Interviewer: One tyrosine stands out on this target, an aromatic side chain with a polar tip, exposed on a helix. The target is the DUF4398 domain-containing protein from a Planctomycetota bacterium, and the binder is a small helical protein. Here are the two starting sequences.
Target: MRWSITGILLVTLMTSCQSMQESQSLIPLPETTPAQPFSDLVTRARSQALAATECFYLNKWQDLEEIAKVMSQTARFMERATGIPAARQQQVLAIAAEIVQESSKLSTLAKSHDEPATQQCLQRIQVKVRELHEKP
Starting binder: SSDDLEELRELVEKIFQNDDEDEFQNKLDKYGRRYVRKVDADSPGSRRIREFFRALQRIYIFNDDDEERRREVKEHYKDYLASVQ

The predicted pose of the binder on its target:
Amino acid sequence: MRWSITGILLVTLMTSCQSMQESQSLIPLPETTPAQPFSDLVTRARSQALAATECFYLNKWQDLEEIAKVMSQTARFMERATGIPAARQQQVLAIAAEIVQESSKLSTLAKSHDEPATQQCLQRIQVKVRELHEKP
Amino acid sequence: SSDDLEELRELVEKIFQNDDEDEFQNKLDKYGRRYVRKVDADSPGSRRIREFFRALQRIYIFNDDDEERRREVKEHYKDYLASVQ
Repeated sequence: MRWSITGILLVTLMTSCQSMQESQSLIPLPETTPAQPFSDLVTRARSQALAATECFYLNKWQDLEEIAKVMSQTARFMERATGIPAARQQQVLAIAAEIVQESSKLSTLAKSHDEPATQQCLQRIQVKVRELHEKP
Repeated sequence: SSDDLEELRELVEKIFQNDDEDEFQNKLDKYGRRYVRKVDADSPGSRRIREFFRALQRIYIFNDDDEERRREVKEHYKDYLASVQ
């Protein structure tokens, strides 16, 4: 795969603050993807929340719509995730459902360029993403 | 501009004295977005302000511990002030 072995990697890593791992989180997973580790999905959701916030800061409304769709997918994949402690299973599912709902709202708000509502929606998403990782 | 930097300094100092995470995040996004858009030029100062807010966003999204978040925000802000003086 070109992403794992590119000459661009040497130069980009030396000169850019942008992480390739964060960029890869913006690419949708195939719907046939096997169950993923919960920790990987949380990391993915955090990277997506960061990218969404950056798009909002820069008025990249169409990019924000696309990220919202991928965030919804990430949250849906948490229903089948591996490695969720049994004590947290229902909590994680409830948080993931909230992220799906907020990501759907985010897509709609981005289409209408509703700045105050978009800010509030992103803030709720960020809180929920932090709660996914919350230590017992 | 020097007026924008002073407003940012005052905002961050209020946040350092405030324990309300929701108030901090609301002000960060409201004023941070305003500042990022206001300096919409390819100047080094414009890039530095964008990088500052990107780092704050990352701290806020990736760090789960309230005390570490505050400490990292304070340290990053001190680094930013040093870089623009």
What sits around that tyrosine?

Designer: It is Tyr57 of the target. In the starting model, helix 2 of the binder lies against it: the backbone of Leu28 and the side chain of Asp29 hydrogen-bond to it, and Val36 packs on it. Nearby, the binder's Arg33 pairs with the target's Glu115. Binder helix 3 covers the target's Arg46 and Leu50, and its Arg58 pairs with the target's Glu22. All of this is computed, not measured: the structures are models, and each swap's effect comes from comparing how a structure prediction model scores the interfaces.

Interviewer: The first step combines D29N on helix 2 with I59V and Y60F on helix 3. How does it do?

Designer: It is predicted to bind better than the starting design, so all three swaps carry forward. Asp29 hydrogen-bonds to the target's Tyr57 and Gln123; Asn29 keeps Tyr57, reaches Gln126 instead and packs on Tyr57. Residue 59 has no steady contact either way, and Phe60 keeps its backbone hydrogen bond to Arg130 but loses the packing there. A neutral amide may suit this glutamine-rich patch better than an acid, though the three swaps aren't separated.

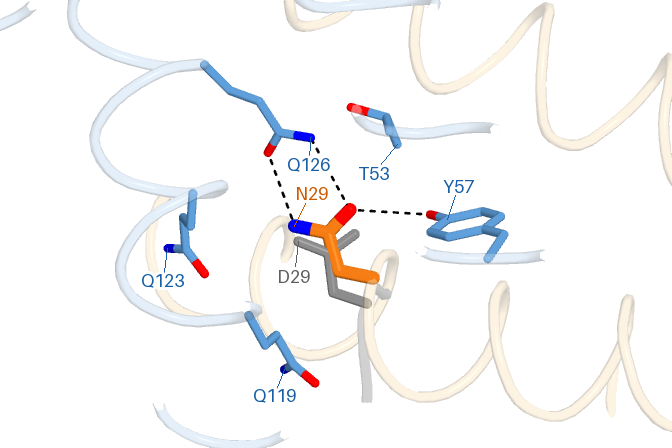
Close-up of D29N, with the old side chain in gray, the new one in orange and target residues including Tyr57, Gln123 and Gln126 in blue. Here and below, any dashes link polar atoms that lie close in one sampled model; the text follows the consensus of the predictions, so the two can differ.

Interviewer: Next come N26V and N29Y on helix 2, with Q57K on helix 3. What happens?

Designer: This step comes out far behind in the prediction, and the parent sequence stays. There, Asn26 and Asn29 hydrogen-bond to target glutamines, Asn29 also to Tyr57, while Gln57 packs on Thr53 and Tyr57. The new complex isn't modelled reliably enough to read its contacts. One plausible reason is that valine can't replace the polar bonds of Asn26's side chain, but the blame can't be divided.

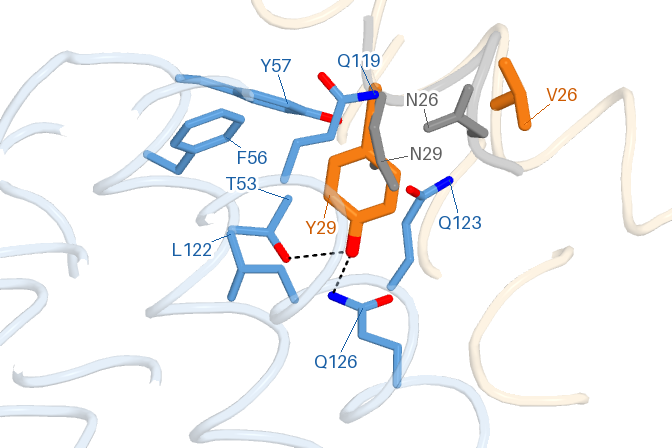
Close-up of N26V and N29Y beside the target's Tyr57, Gln119, Gln123 and Gln126.

Interviewer: Then D22Q on helix 2, with F53L, R58Y and F62Q on helix 3?

Designer: Predicted affinity is much lower, so none of the four is kept. In the parent sequence, Arg58 forms a salt bridge with the target's Glu22 and packs on Leu50; Tyr58 only grazes Leu50. Gln62 still packs on the target's Arg46 but loses a backbone hydrogen bond to it. Residue 22 keeps its backbone bond to Gln123, and Leu53 loses a slight touch on Tyr57. Losing the positive charge opposite Glu22 is a likely factor, not a proven one.

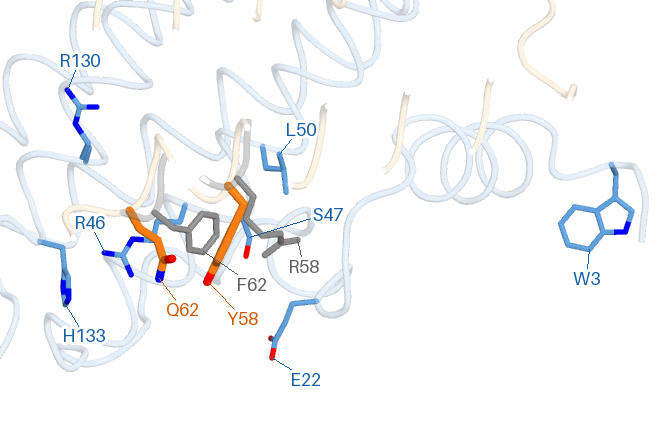
Close-up of R58Y and F62Q near the target's Glu22, Arg46 and Leu50.

Interviewer: E21P and R33L, both on helix 2. Does the parent sequence tolerate them?

Designer: No, the pair is expected to hurt badly, and the parent sequence stands. Arg33 is its busiest residue, with a salt bridge to the target's Glu115, hydrogen bonds to Asn59 and the backbone of Phe56, and packing on Tyr57. Leu33 keeps only the packing on Phe56 and Tyr57. Glu21 has no steady contact, and Pro21 adds little. The likely cost is a buried acid, Glu115, left without a charged partner, since no other binder residue takes over that salt bridge here.

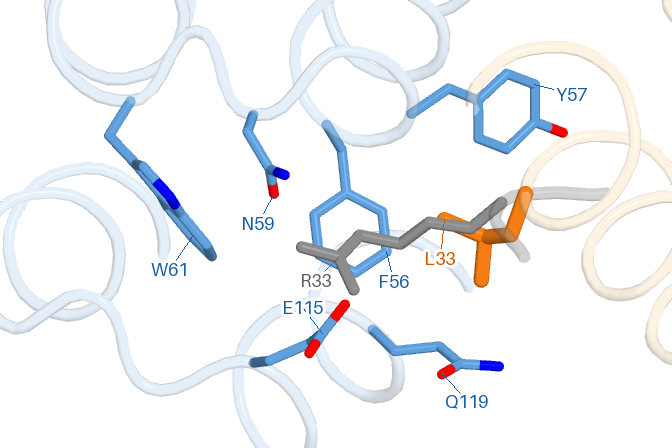
Close-up of R33L beside the target's Phe56, Tyr57, Asn59 and Glu115.

Interviewer: F53Y on helix 3 and D64E in the loop after it?

Designer: The step underperforms the parent sequence by a wide margin in silico, and is dropped. That is surprising on contacts alone: Tyr53 packs on the target's Tyr57, which Phe53 only grazes, and Glu64 gains a salt bridge with Arg46. Meanwhile, backbone hydrogen bonds from Asp22 to Gln123 and from Leu28 to Tyr57 disappear. Perhaps the larger side chains shift the binder, but the contacts don't settle it.

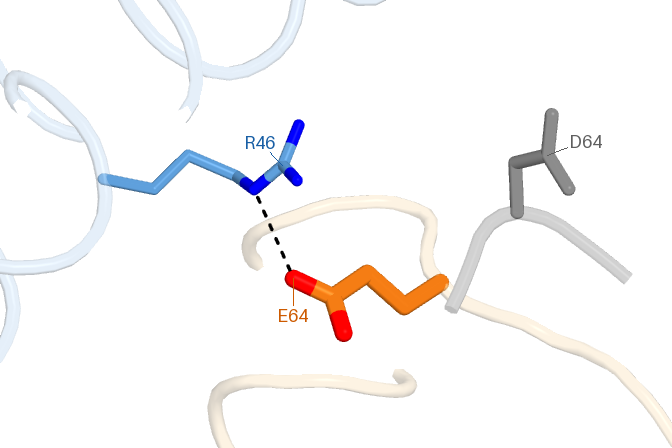
Close-up of D64E near the target's Arg46, with the old binder laid onto the new pose.

Interviewer: What about N26L on helix 2, R54N on helix 3 and E75R on helix 4?

Designer: This one is predicted to bind worse, and the parent sequence is unchanged. Leu26 packs on the target's Gln119, Gln120 and Gln123, but the hydrogen bonds Asn26 makes there are gone. Arg54 has salt bridges with the target's Glu22 and Glu54; Asn54 has none. Residue 75 lacks steady contact in both versions. Greasy packing on glutamines probably repays less than hydrogen bonding, and a neutral residue 54 leaves two acids unpaired.

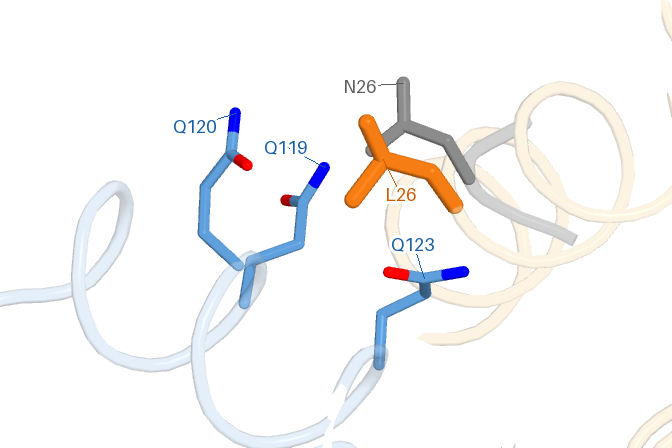
Close-up of N26L against the target's Gln119, Gln120 and Gln123.

Interviewer: N29D puts the original acid back on helix 2, alongside I61L on helix 3 and E75K on helix 4. Is that a gain?

Designer: It comes out behind in the prediction, so Asn29 stays in the parent sequence. Asp29 bonds to the target's Tyr57 and Gln123 but gives up Gln126 and its packing on Tyr57 and Gln119. Leu61 still packs on Ala49, Leu50 and Gln126, and residue 75 stays clear of the target. The result fits the idea that a neutral side chain suits position 29, without isolating it.

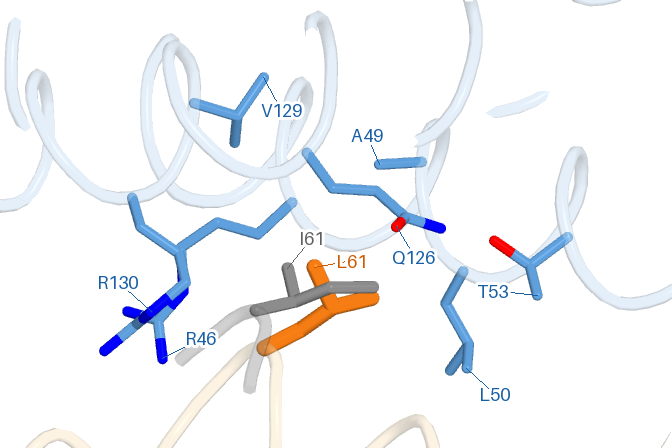
Close-up of I61L near the target's Arg46, Ala49, Leu50 and Gln126.

Interviewer: Now R37I on helix 2, R58Y on helix 3, and N63L and D64Q in the loop?

Designer: Predicted affinity drops sharply, and all four are discarded. In the parent sequence, Arg37 packs on the target's Tyr57 and Asn59, and Arg58 pairs with Glu22, while Asn63 and Asp64 make only light contact. The new pose is too uncertain to show what replaces them. The step removes two positive charges from a face that meets target acids, which may be part of the problem.

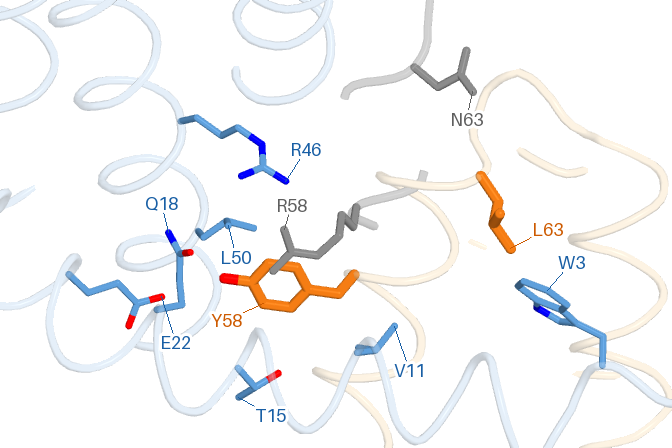
Close-up of R58Y and N63L around the target's Glu22, Arg46 and Leu50.

Interviewer: N29H and R33V on helix 2, with R58S on helix 3?

Designer: The combination is expected to hurt a great deal, and the parent sequence holds. It gives up Asn29's bonds to the target's Tyr57 and Gln126, Arg33's salt bridge with Glu115 and Arg58's with Glu22. The model of the new complex is unreliable, so its contacts can't be compared. Neither valine nor serine carries a charge to answer those acids, which is a reasonable partial explanation.

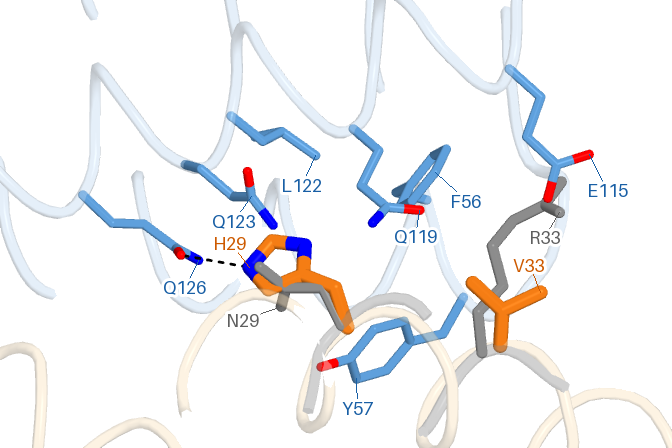
Close-up of N29H and R33V beside the target's Tyr57, Glu115, Gln119 and Gln126.

Interviewer: The next step has N29Q and R37E on helix 2, R54T on helix 3 and E68Q on helix 4. Can glutamine stand in for asparagine?

Designer: Not in this company: the step falls far behind the parent sequence in the prediction. Gln29 keeps the bond to the target's Gln126 but loses Tyr57 and the packing around it. Glu37 bonds to Asn59 yet sits close to Glu115, acid near acid, and Thr54 loses the salt bridges to Glu22 and Glu54. Residue 68 makes no steady contact. Charge is the likeliest culprit, because two arginines facing acids are lost together.

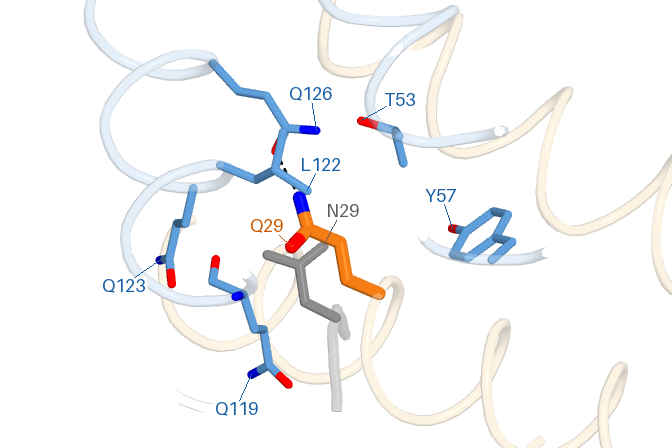
Close-up of N29Q near the target's Tyr57, Gln119, Gln123 and Gln126.

Interviewer: E51I and R58M, both on helix 3?

Designer: This pair is predicted to bind far worse, so Arg58 remains. Residue 51 has no steady contact before or after. Met58 only brushes the target's Leu50, and the salt bridge with Glu22 is lost. Methionine is long but uncharged, so the missing charge is the natural suspect, although E51I could matter in ways the contacts don't show.

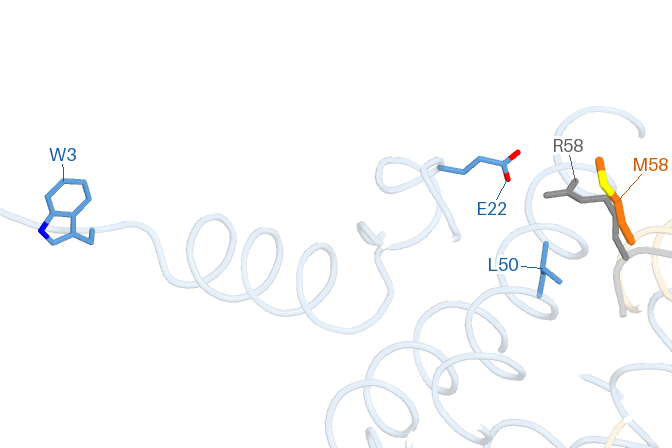
Close-up of R58M beside the target's Glu22 and Leu50.

Interviewer: I61L returns, now with F62E on helix 3 and D40E and N63I in loops. What does the prediction say?

Designer: It outperforms the parent sequence in silico, and all four swaps join it. Leu61 packs on the target's Leu50, Gln126 and Val129, giving up Arg46 and Ala49. Glu62 still packs on Arg46, as Phe62 did, and its backbone now bonds to His133. Ile63 makes slight contact with His133, and residue 40 touches nothing steadily. An acid beside Arg46 is sensible chemistry, but the gain belongs to the group.

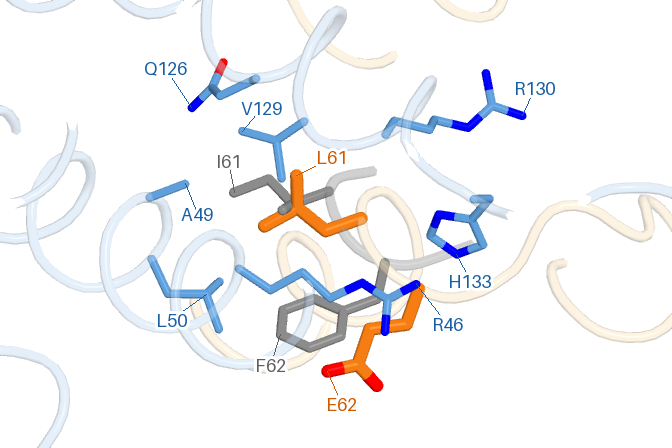
Close-up of I61L and F62E near the target's Leu50, Arg46, Gln126 and His133.

Interviewer: F16M on helix 1 and R69L on helix 4 look remote from the site. Do they matter?

Designer: They do: the pair is predicted to bind better, and both swaps enter the parent sequence. Neither residue has steady contact with the target, before or after. Elsewhere, Gln25 gains packing on the target's Val127 and Gln57 on Leu50, while Gln57 loses a bond to Tyr57. The contacts don't really explain the gain; removing a positive charge from the side facing Arg130 may contribute.

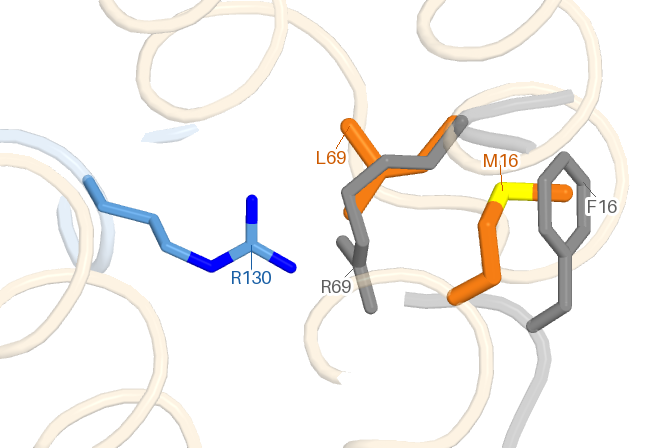
Close-up of F16M and R69L, with the target's Arg130.

Interviewer: R9E on helix 1, with K30R and R33L on helix 2?

Designer: Predicted affinity is lower, so Arg33 stays. Leu33 keeps packing on the target's Phe56 and Tyr57, and the binder's Arg37 takes over the salt bridge with Glu115. Yet Gln57 loses its packing on Leu50 and its bond to Gln126. Residue 9 has no steady contact, and residue 30 only skims Gln119. Since Glu115 is still paired, its charge can't be the whole story.

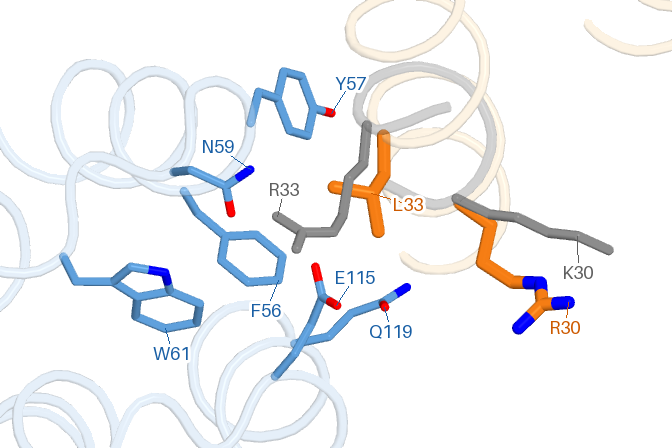
Close-up of K30R and R33L near the target's Phe56, Tyr57, Glu115 and Gln119.

Interviewer: And if R33L comes with R37K, also on helix 2?

Designer: The pair is expected to hurt severely, and is rejected. Lys37 does take up the salt bridge with the target's Glu115 and the bond to Asn59, while Leu33 shifts its packing towards Gln119, Leu122 and Gln123. Glu21 loses its salt bridge with Arg130, and Asp22 its backbone bond to Gln123. That exchange at the helix's other end may be costly, but the contacts give only a partial answer.

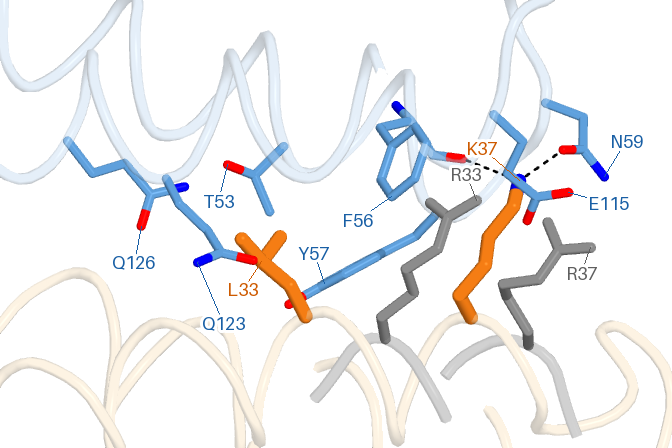
Close-up of R33L and R37K by the target's Tyr57, Asn59 and Glu115, with the old binder laid onto the new pose.

Interviewer: E21P and R33L come back as a pair, on the newer parent sequence. Same story?

Designer: No, this time the prediction is level with the parent sequence, which is kept. Glu21 now has a salt bridge with the target's Arg130 but sits close to Glu131; Pro21 barely meets either neighbourhood. Leu33 packs on Phe56, Tyr57 and Gln119, and Arg37 picks up the salt bridge with Glu115. That cover for the lost arginine, absent in the earlier attempt, may explain the difference.

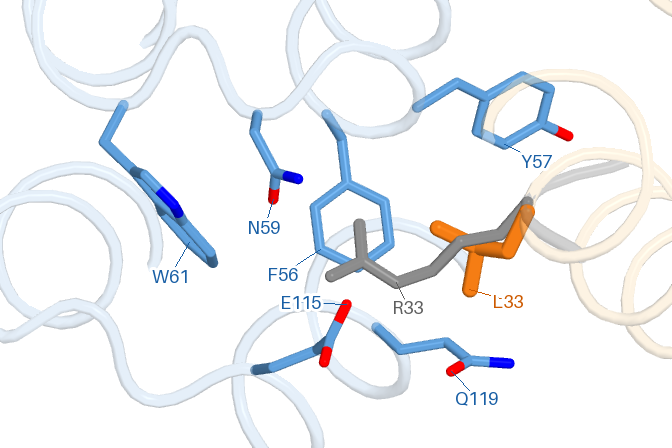
Close-up of R33L beside the target's Phe56, Tyr57, Glu115 and Gln119.

Interviewer: E21A, D22E and R33V on helix 2, plus D64L in the loop?

Designer: This step underperforms the parent sequence in silico and goes no further. Val33 packs on the target's Phe56 and Tyr57, and Arg37 bonds to their backbones, but nothing restores the salt bridge with Glu115. Leu64 also loses Asp64's salt bridge with Lys135, and Ala21 loses the one with Arg130. Glu22 keeps its backbone bond to Gln123. Several lost charge pairs are a fair explanation, with no way to rank them.

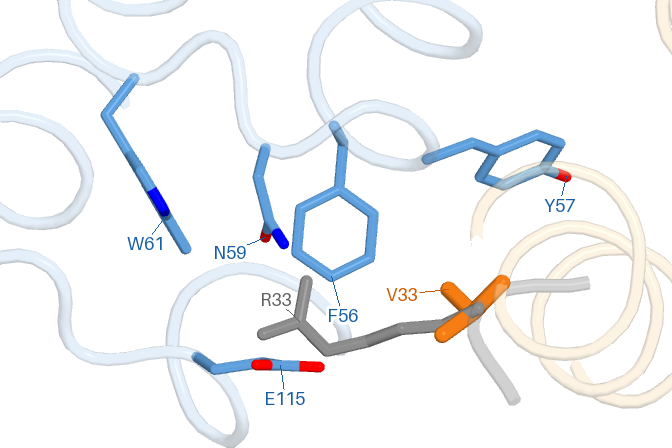
Close-up of R33V near the target's Phe56, Tyr57, Asn59 and Glu115.

Interviewer: What of E21P with D22E, at the start of helix 2?

Designer: There is no real change in predicted affinity, and the parent sequence stays as it is. Pro21 loses the salt bridge with the target's Arg130, but also the closeness to Glu131. Glu22 keeps the backbone bond to Gln123 and adds packing on Val127. These small gains and losses may simply offset each other.

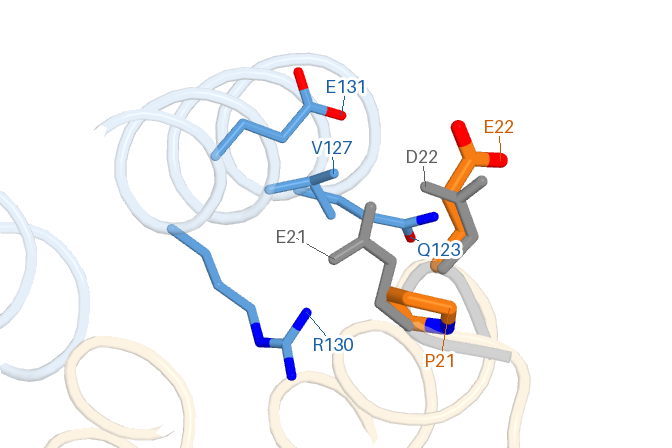
Close-up of E21P and D22E by the target's Gln123, Val127, Arg130 and Glu131.

Interviewer: So which sequence finishes as the overall best?

Designer: The one formed when F16M and R69L joined the parent sequence. It also carries D29N, D40E, I59V, Y60F, I61L, F62E and N63I, and is predicted to bind far better than the starting design.
Final binder: SSDDLEELRELVEKIMQNDDEDEFQNKLNKYGRRYVRKVEADSPGSRRIREFFRALQRVFLEIDDDEELRREVKEHYKDYLASVQ

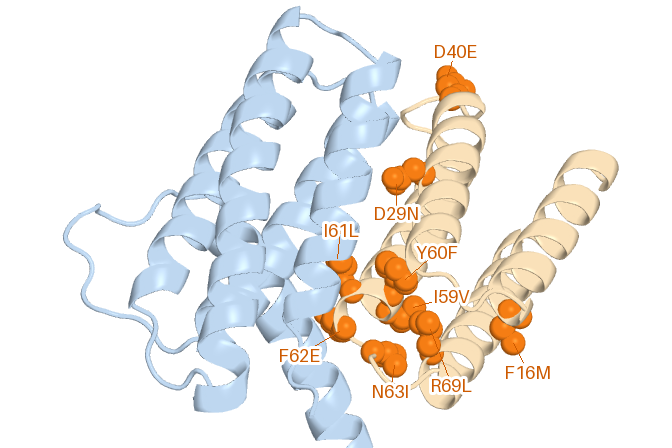
The whole final complex, target in pale blue and binder in pale orange, with the side chains that differ from the start as orange spheres.

Interviewer: What does this target want from a binder?

Designer: The predictions favor a polar, well-charged helix 2 beside a helix 3 that mixes grease with charge. At position 29, beside Tyr57 and the glutamines, they favor a small neutral amide: aspartate, glutamine, histidine and tyrosine all fare worse, though always alongside other swaps. Position 26 seems to prefer asparagine to valine or leucine, with the same caveat.

Arginine is the safest choice at 58, facing Glu22; every step that replaces it is predicted to be far worse, but none tests it alone. Arg54 also suits the acids nearby. Glu115 wants a positive partner, usually Arg33. Leucine there is tolerated once, when Arg37 steps in, yet such cover doesn't always rescue the prediction. On helix 3, leucine at 61 suits the greasy patch around Leu50 and Val129, and glutamate at 62 suits Arg46, both within a successful group. Position 21 looks forgiving, since proline there costs nothing clear in the later background.

What to avoid is stripping arginines that face acids, placing an acid near Glu115, or trusting added contacts by themselves: F53Y with D64E gains some and still falls far behind.